Nanobody design against the response regulator SaeR

A proline on an exposed helix sits in the middle of this site on SaeR, a response regulator from Thiotrichaceae. Aromatic and aliphatic side chains flank it, and charged residues line the rim. The binder is a 113-residue nanobody. All structures are predicted, and effects on binding are computed from their interfaces rather than measured.

Target sequence: MERQYRLLIIDDEDAILDPYQAFFRKRKFHVDTAHNGKEGLEKLHQDEFDVAIVDIAMPVMDGISMIRAAREAGIDTDFILLTGHGGEKEAVEALNLHVEAWFYKHEIELPELLEKVQEFAEGMPLDEVRRVLSVIPEGEPV

Starting nanobody: QVQLQESGGGLVQAGGSLRLSCAASGNTFGLNWMGWYRQAPGKEREFVAAIERSGDTYYADSVKGRFTISRDNAKNTVYLQMNSLKPEDTAVYYCASIPNQYWGQGTQVTVSS

Modelled complex:
């Protein structure tokens, strides 16, 4: 019953990774980290994760490119995107890659992020697809 | 706009203690997470400790049991009590909002052997 959920956090800034890692570990997650999309993709190939939190703008390989490569390899980990600013065009692309949710990095509260991570680790309700769609500009094809 | 100002750094002998302060001013609404980072010469900046507005605390393994983070929400001030200091704690210590981009200018802590 009490299996430990496995979380991967992929961001090029230790200023983000370190406190996020501490936050989720205090809540009994098994947490691993990666500093770019290439390292993240390698870990997704080597280990199983219930959820991955992915920054879009990273050196070496960005978050969208990493998720695309993961999906092409048959990896169906639940992805949550975080972005520092903008990213509406990337949100449309992320929908086509079956990303579970998308948030602005500086606007999401950590308790809310925790709830989403737990929800996706247990199973995804249908209304989370509508949440991803709510960040797409009106009139854009989905 | 938020300004963060550290104070309390200095020179101390190994085994000693220092207390750092970080005063926040400006539009401090939304400063939920605050923390301390440090950077030694030639090394990457590393996480030290963080505290939520609620009072929940988080520490890097290297400082657990020696350092204590606290905050006074009425003063918009975060503190880092550093005990049992070691030469490897020598660094510039930065106060920061998390995950925000606000950083202080840093305060030097030097621990002599």
């Amino acid at each position: 019953m009490e299996r430990q959920y496995r979380l991967l956090i992929i961001d090029d800034e230790d200023a983000i990774l370190d406190p996020y890692q501490a936050f989720f570990r205090k809540r009994k997650f098994h947490v691993d980290t990666a500093h770019n999309g290439k390292e993240g993709l390698e870990k997704l190939h080597q280990d199983e994760f219930d959820v991955a939190i992915v920054d879009i703008a990273m050196p070496v390989m960005d978050g969208i490119s990493m998720i695309r490569a993961a999906r092409e390899a048959g990896i169906d980990t639940d992805f949550i995107l975080l972005t520092g600013h903008g990213g509406e065009k990337e949100a449309v692309e992320a929908l086509n890659l079956h990303v579970e949710a998308w948030f602005y990095k500086h606007e999401i509260e950590l308790p809310e992020l925790l709830e989403k991570v737990q929800e996706f680790a247990e199973g995804m309700p249908l209304d989370e697809v509508r949440r991803v769609l709510s960040v797409i500009p009106e009139g854009e094809p989905v | 706009q938020v300004q963060l100002q550290e104070s309390g750094g200095g020179l101390v002998q190994a085994g000693g203690s220092l207390r750092l302060s970080c005063a926040a001013s400006g539009n401090t609404f939304g400063l939920n997470w605050m923390g301390w980072y440090r950077q030694a010469p030639g090394k990457e900046r590393e996480f030290v400790a963080a505290i939520e507005r609620s009072g929940d605390t988080y520490y890097a393994d290297s400082v657990k049991g020696r350092f204590t983070i606290s905050r006074d929400n009425a003063k918009n001030t975060v503190y880092l009590q550093m005990n049992s200091l070691k030469p490897e704690d020598t660094a510039v210590y930065y106060c920061a909002s998390i995950p925000n981009q606000y950083w202080g200018q840093g305060t030097q802590v030097t621990v002599s052997s």

Residues are numbered sequentially along each chain, without an antibody numbering scheme. At the start, the nanobody's Trp33, Phe47 and Ile98 surround that proline, target Pro19, while its Tyr58 lies against target Ala22, Phe23 and Lys26. All mutations are in the nanobody, and each variant is compared with the parent sequence, the best design up to that point.

Variant 1. Taken together, Gly30Arg, Asn100Gln and Tyr102Lys appear to favor binding in the model. In CDR1, Gly30 has no steady contact, whereas arginine forms a salt bridge with target Glu109 and a hydrogen bond to the Glu107 backbone. In CDR3, Asn100 only grazes target His106, but the longer glutamine packs against it and bonds to its backbone. Neither residue at 102 holds a contact, and binder Glu52 gains a salt bridge to target Arg27. The credit cannot be divided, and all three mutations carry forward.

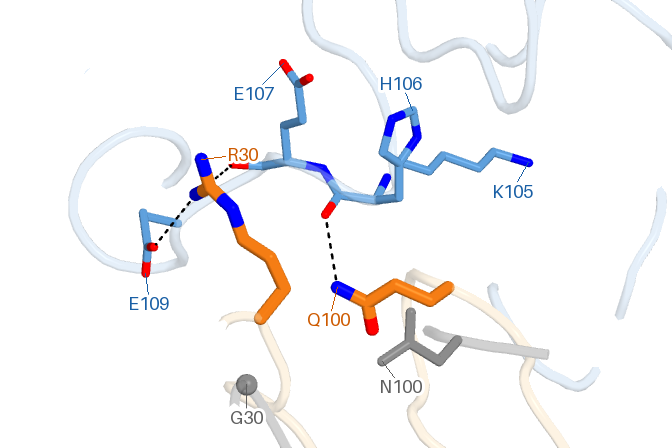
Gly30Arg and Asn100Gln near target His106, Glu107 and Glu109, with old side chains in gray, new ones in orange and target residues in blue. Dashes in these pictures mark polar contacts in a single prediction; the description keeps to bonds found in a majority of the models.

Variant 2. After Asn32Asp, the predicted affinity for the target is much higher. This CDR1 residue trades a hydrogen bond to target Glu109 for a negative charge beside that same glutamate. Such a pairing normally repels, so the contacts do not explain the gain. Asp32 joins the parent sequence.

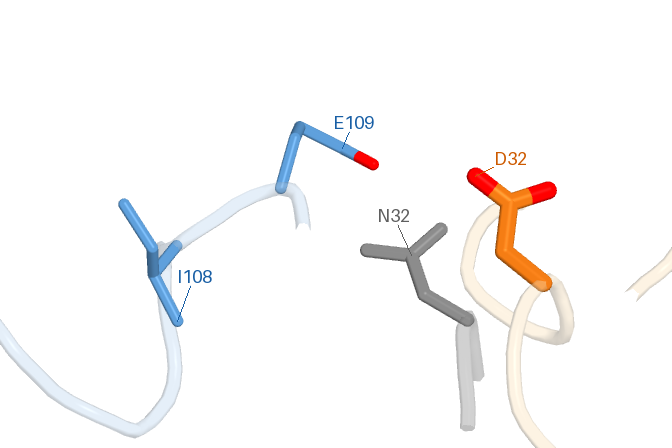
Asn32Asp beside target Ile108 and Glu109.

Variant 3. The Asp32Tyr, Pro99Lys variant's affinity is estimated to be far lower than that of the parent sequence. No reliable binding arrangement emerges. In the parent, Pro99 of CDR3 brushes target Tyr20, Lys105, His106 and Ile108. A lysine may suit this partly greasy, partly basic spot poorly, but the bulky tyrosine at 32 could equally be responsible. Both are dropped.

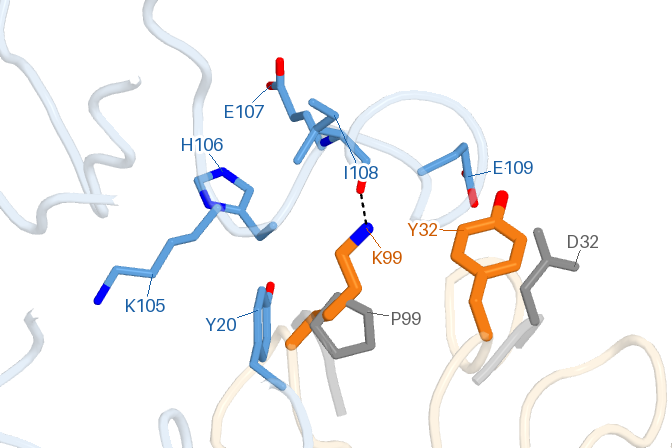
Asp32Tyr and Pro99Lys with target Tyr20 and the stretch from Lys105 to Glu109.

Variant 4. As a set, Trp33Leu, Thr57Ser and Pro99Leu are predicted to strongly disfavor binding. The complex can no longer be modelled with confidence. Trp33 of CDR1 spans target Pro19, Tyr20, Phe23 and Leu110, a broad patch for a leucine to cover. Thr57 of CDR2 bonds to target Lys26 through its backbone, which serine could also do. No single cause is isolated, and the parent stays.

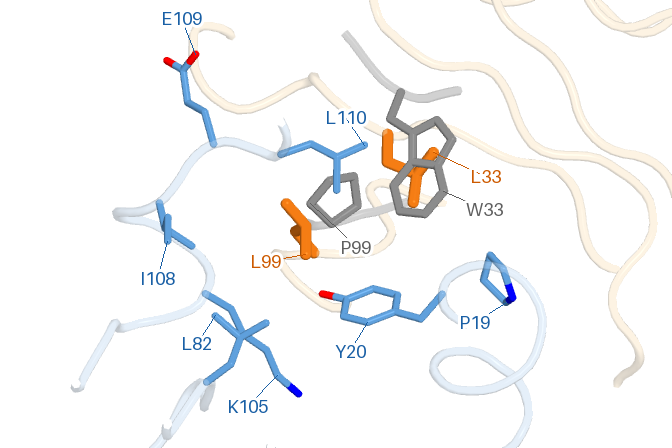
Trp33Leu and Pro99Leu among target Pro19, Tyr20, Ile108 and Leu110.

Variant 5. After Asp32Asn, Glu52Gln and Tyr58Phe, the computed affinity is much lower. The model finds no dependable placement for the nanobody. Besides undoing variant 2, the mutations remove two CDR2 links to target Arg27: the charge behind the Glu52 salt bridge and the hydrogen-bonding hydroxyl of Tyr58. Any of these losses could matter, and none of the mutations is kept.

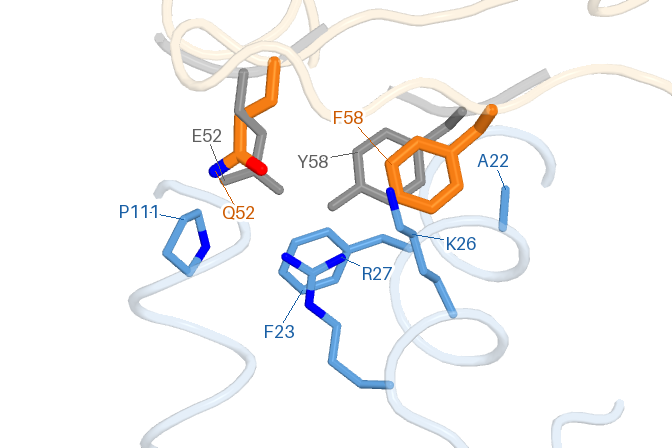
Glu52Gln and Tyr58Phe near target Phe23, Lys26 and Arg27.

Variant 6. The Gln101Glu variant's affinity is estimated to fall far below the parent's. Gln101 in CDR3 rests on target Ile16, while the glutamate leaves it and only skims Lys105 and His106. The two side chains are nearly the same shape, so the likely problem is charge, which is costly to bury against a hydrocarbon. Gln101 stays.

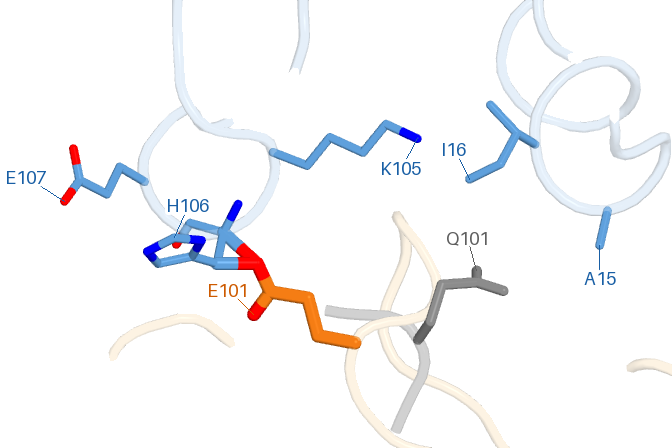
Gln101Glu with target Ile16, Lys105 and His106.

Variant 7. In combination, Trp33Leu and Gln101Glu appear to disfavor binding in the prediction. Of the tryptophan's four partners, leucine keeps only target Leu110, and Glu101 moves from target Ile16 to His106. The nanobody shifts, bringing its Ile98 and Pro99 onto target Tyr20 but breaking the links from its Asp56 and Thr57 to target Arg27 and Lys26. The drop is smaller than with Gln101Glu alone, so it cannot simply be blamed on Leu33. The parent is unchanged.

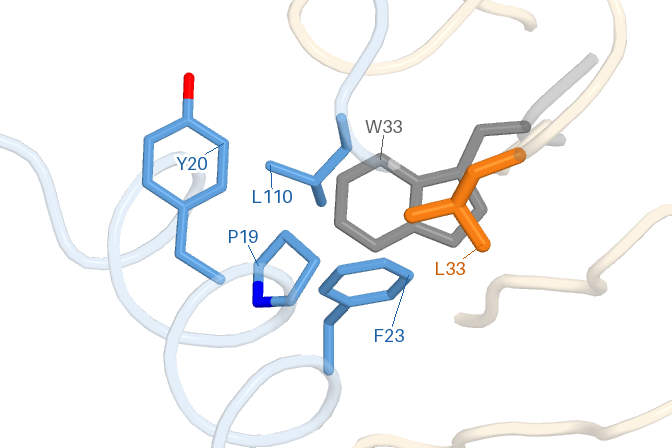
Trp33Leu against target Pro19, Tyr20, Phe23 and Leu110.

Variant 8. After Trp33Arg, Tyr58Gly and Ile98Gly, the modelled affinity is far lower. No credible complex forms. The glycines remove side chains that cover target Ala22, Phe23, Lys26 and Pro19, and the arginine brings a charge to the hydrophobic center. The combined loss of nonpolar packing is the probable cause, and the variant is discarded.

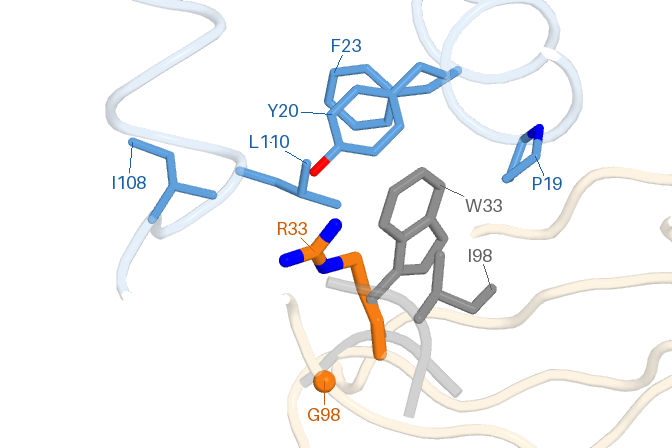
Trp33Arg and Ile98Gly, overlaid on the parent's pose, with target Pro19, Tyr20, Phe23 and Leu110.

Variant 9. The Ile98Met variant's affinity is estimated to be close to the parent's. This CDR3 side chain moves from target Pro19 to Ile16, another nonpolar partner. Binder Asp32 gains contacts with target Glu109 and Pro111, while Trp33, Tyr37 and Asp56 lose theirs with target Tyr20, Ala15 and Arg27, respectively. Gains and losses seem to cancel, and Ile98 is retained.

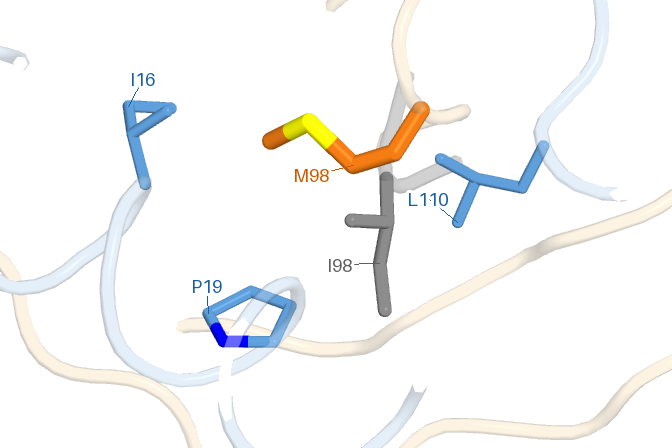
Ile98Met near target Ile16, Pro19 and Leu110.

Variant 10. Taken on its own, Asp32Met is predicted to strongly disfavor binding. Although it removes the like-charge pairing with target Glu109, the nanobody's placement becomes uncertain. Position 32 may need a short polar side chain, though that would not explain why aspartate outdoes asparagine. Asp32 remains.

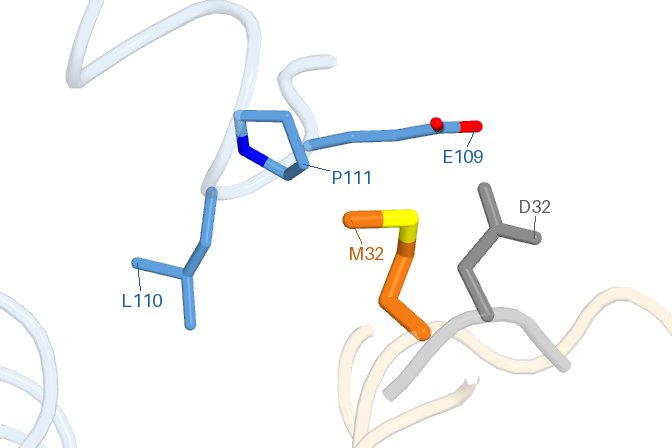
Asp32Met beside target Glu109, Leu110 and Pro111.

Variant 11. After Gln100Ile, the expected affinity is much lower. Glutamine packs on target His106, whereas isoleucine makes only glancing contact with Ala15 and Ile16. Binder Gln101 leaves Ile16 for His106, and Trp33 loses target Tyr20. A branched, nonpolar residue seems unable to replace glutamine's reach and hydrogen-bonding ability, so Gln100 is kept.

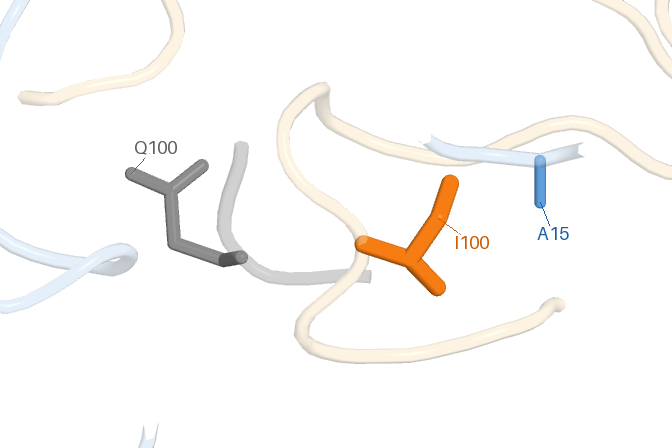
Gln100Ile near target Ala15, with the parent overlaid on the variant's pose.

Variant 12. The Tyr58Phe variant's affinity is estimated to be far below the parent's. No trustworthy pose is found, although the ring that packs on target Ala22, Phe23 and Lys26 is still present. Only the hydroxyl is missing, which suggests that its hydrogen bond to target Arg27 anchors CDR2. This mutation alone could account for variant 5. Tyr58 stays.

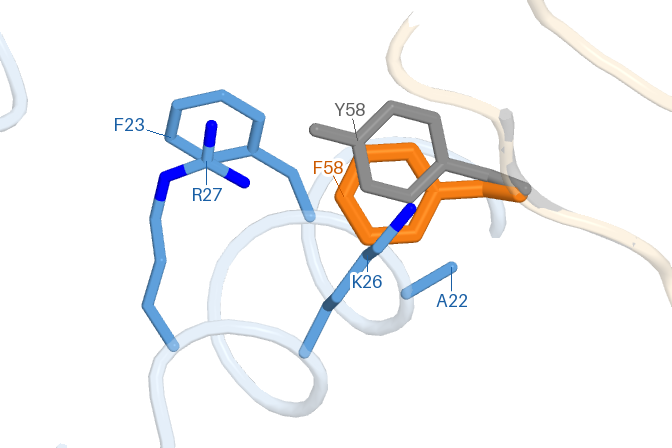
Tyr58Phe, overlaid on the parent's pose, with target Ala22, Phe23, Lys26 and Arg27.

Variant 13. Taken together, Pro99Leu and Lys102Tyr appear to favor binding in the model. Where proline makes only light contact, leucine packs against target Tyr20, Ile108, Glu109 and Leu110. The restored Tyr102 just reaches target His106. Binder Arg30 adds packing on target Glu107 and Glu109, and Asp32 bonds to the Leu110 backbone, while Tyr37, Asp56 and Gln101 each give up a contact. Filling the hydrophobic hollow is the likeliest benefit, but Leu99 is never tested alone and also appears in the unsuccessful variant 4. Both mutations enter the parent sequence.

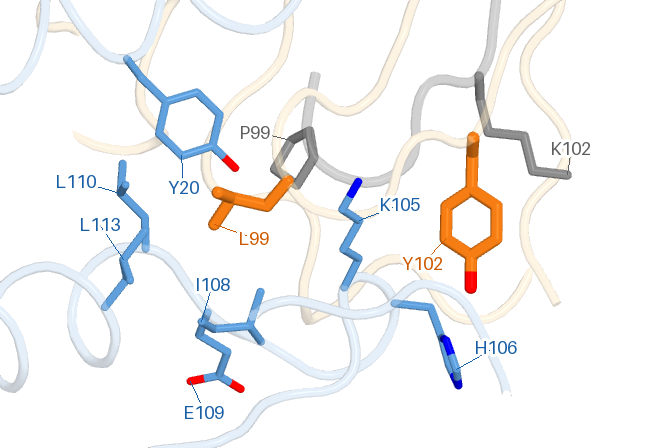
Pro99Leu and Lys102Tyr with target Tyr20, His106, Ile108 and Leu110.

Variant 14. After Ile98Leu, the predicted affinity is much lower. Both isomers pack on target Pro19, and binder Tyr37 even regains its hydrogen bond to the target Ala15 backbone. The contacts offer no explanation, and methionine's neutral result in an earlier parent argues against a strict need for isoleucine's branching. Ile98 is retained.

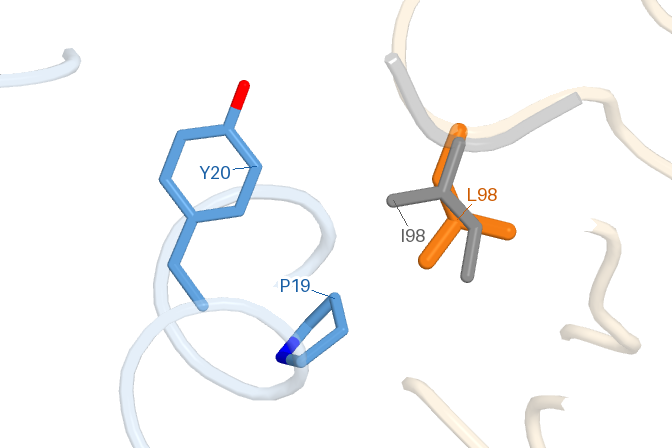
Ile98Leu next to target Pro19 and Tyr20.

Variant 15. The Trp33Phe, Gln101Gly variant's affinity is estimated to be lower than the parent's. Phenylalanine still covers target Pro19, Phe23 and Leu110 but misses Tyr20, and glycine gives up the faint remaining contact with target Ile16. Binder Tyr37 again bonds to the target Ala15 backbone. The smaller ring may be at fault, or a more flexible CDR3. Neither mutation is adopted.

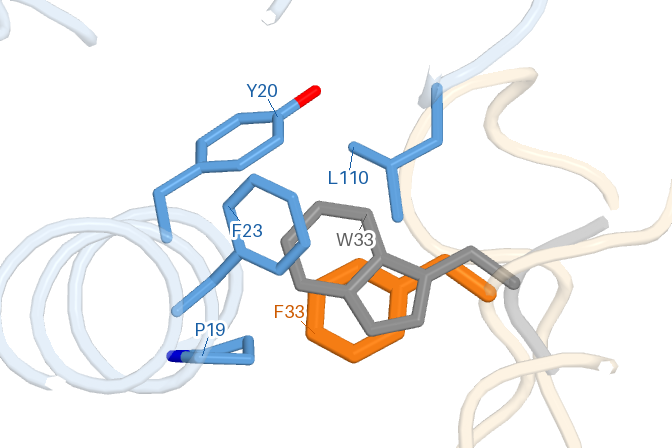
Trp33Phe against target Pro19, Tyr20, Phe23 and Leu110.

The best design is variant 13, which differs from the start by Gly30Arg, Asn32Asp, Pro99Leu and Asn100Gln. Its interface is modelled with confidence, and it is predicted to bind much better than the starting nanobody.

Final sequence: QVQLQESGGGLVQAGGSLRLSCAASGNTFRLDWMGWYRQAPGKEREFVAAIERSGDTYYADSVKGRFTISRDNAKNTVYLQMNSLKPEDTAVYYCASILQQYWGQGTQVTVSS

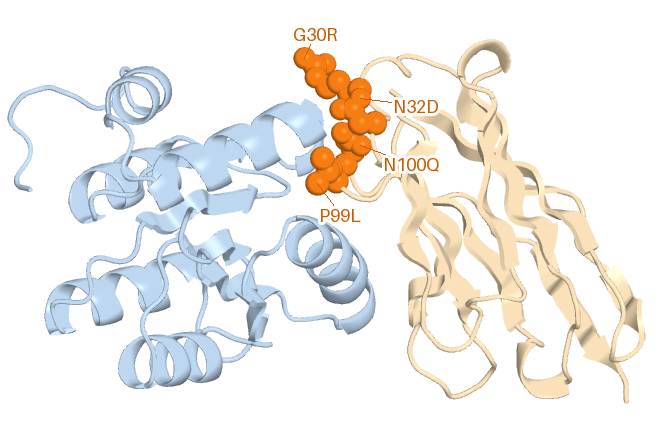
The whole final complex, with the target in pale blue, the nanobody in pale orange and side chains that differ from the start as orange spheres.

The predictions favor a binder that covers the target's nonpolar center at Pro19, Tyr20, Phe23, Ile108 and Leu110. Here that means tryptophan at nanobody position 33, leucine at 99 and isoleucine or possibly methionine at 98, supported by framework Phe47. On the rim, they favor Tyr58 and Glu52 facing target Arg27, Arg30 paired with target Glu109, and Gln100 against target His106. Aspartate is preferred at 32 despite the neighboring acid. The support is firmest for positions 32, 58, 98, 100 and 101, which are each changed alone.

The predictions argue against removing the Tyr58 hydroxyl, and against methionine at 32, leucine at 98, isoleucine at 100 or an acid at 101. Replacing Trp33 also looks risky, although it is only tested alongside other mutations.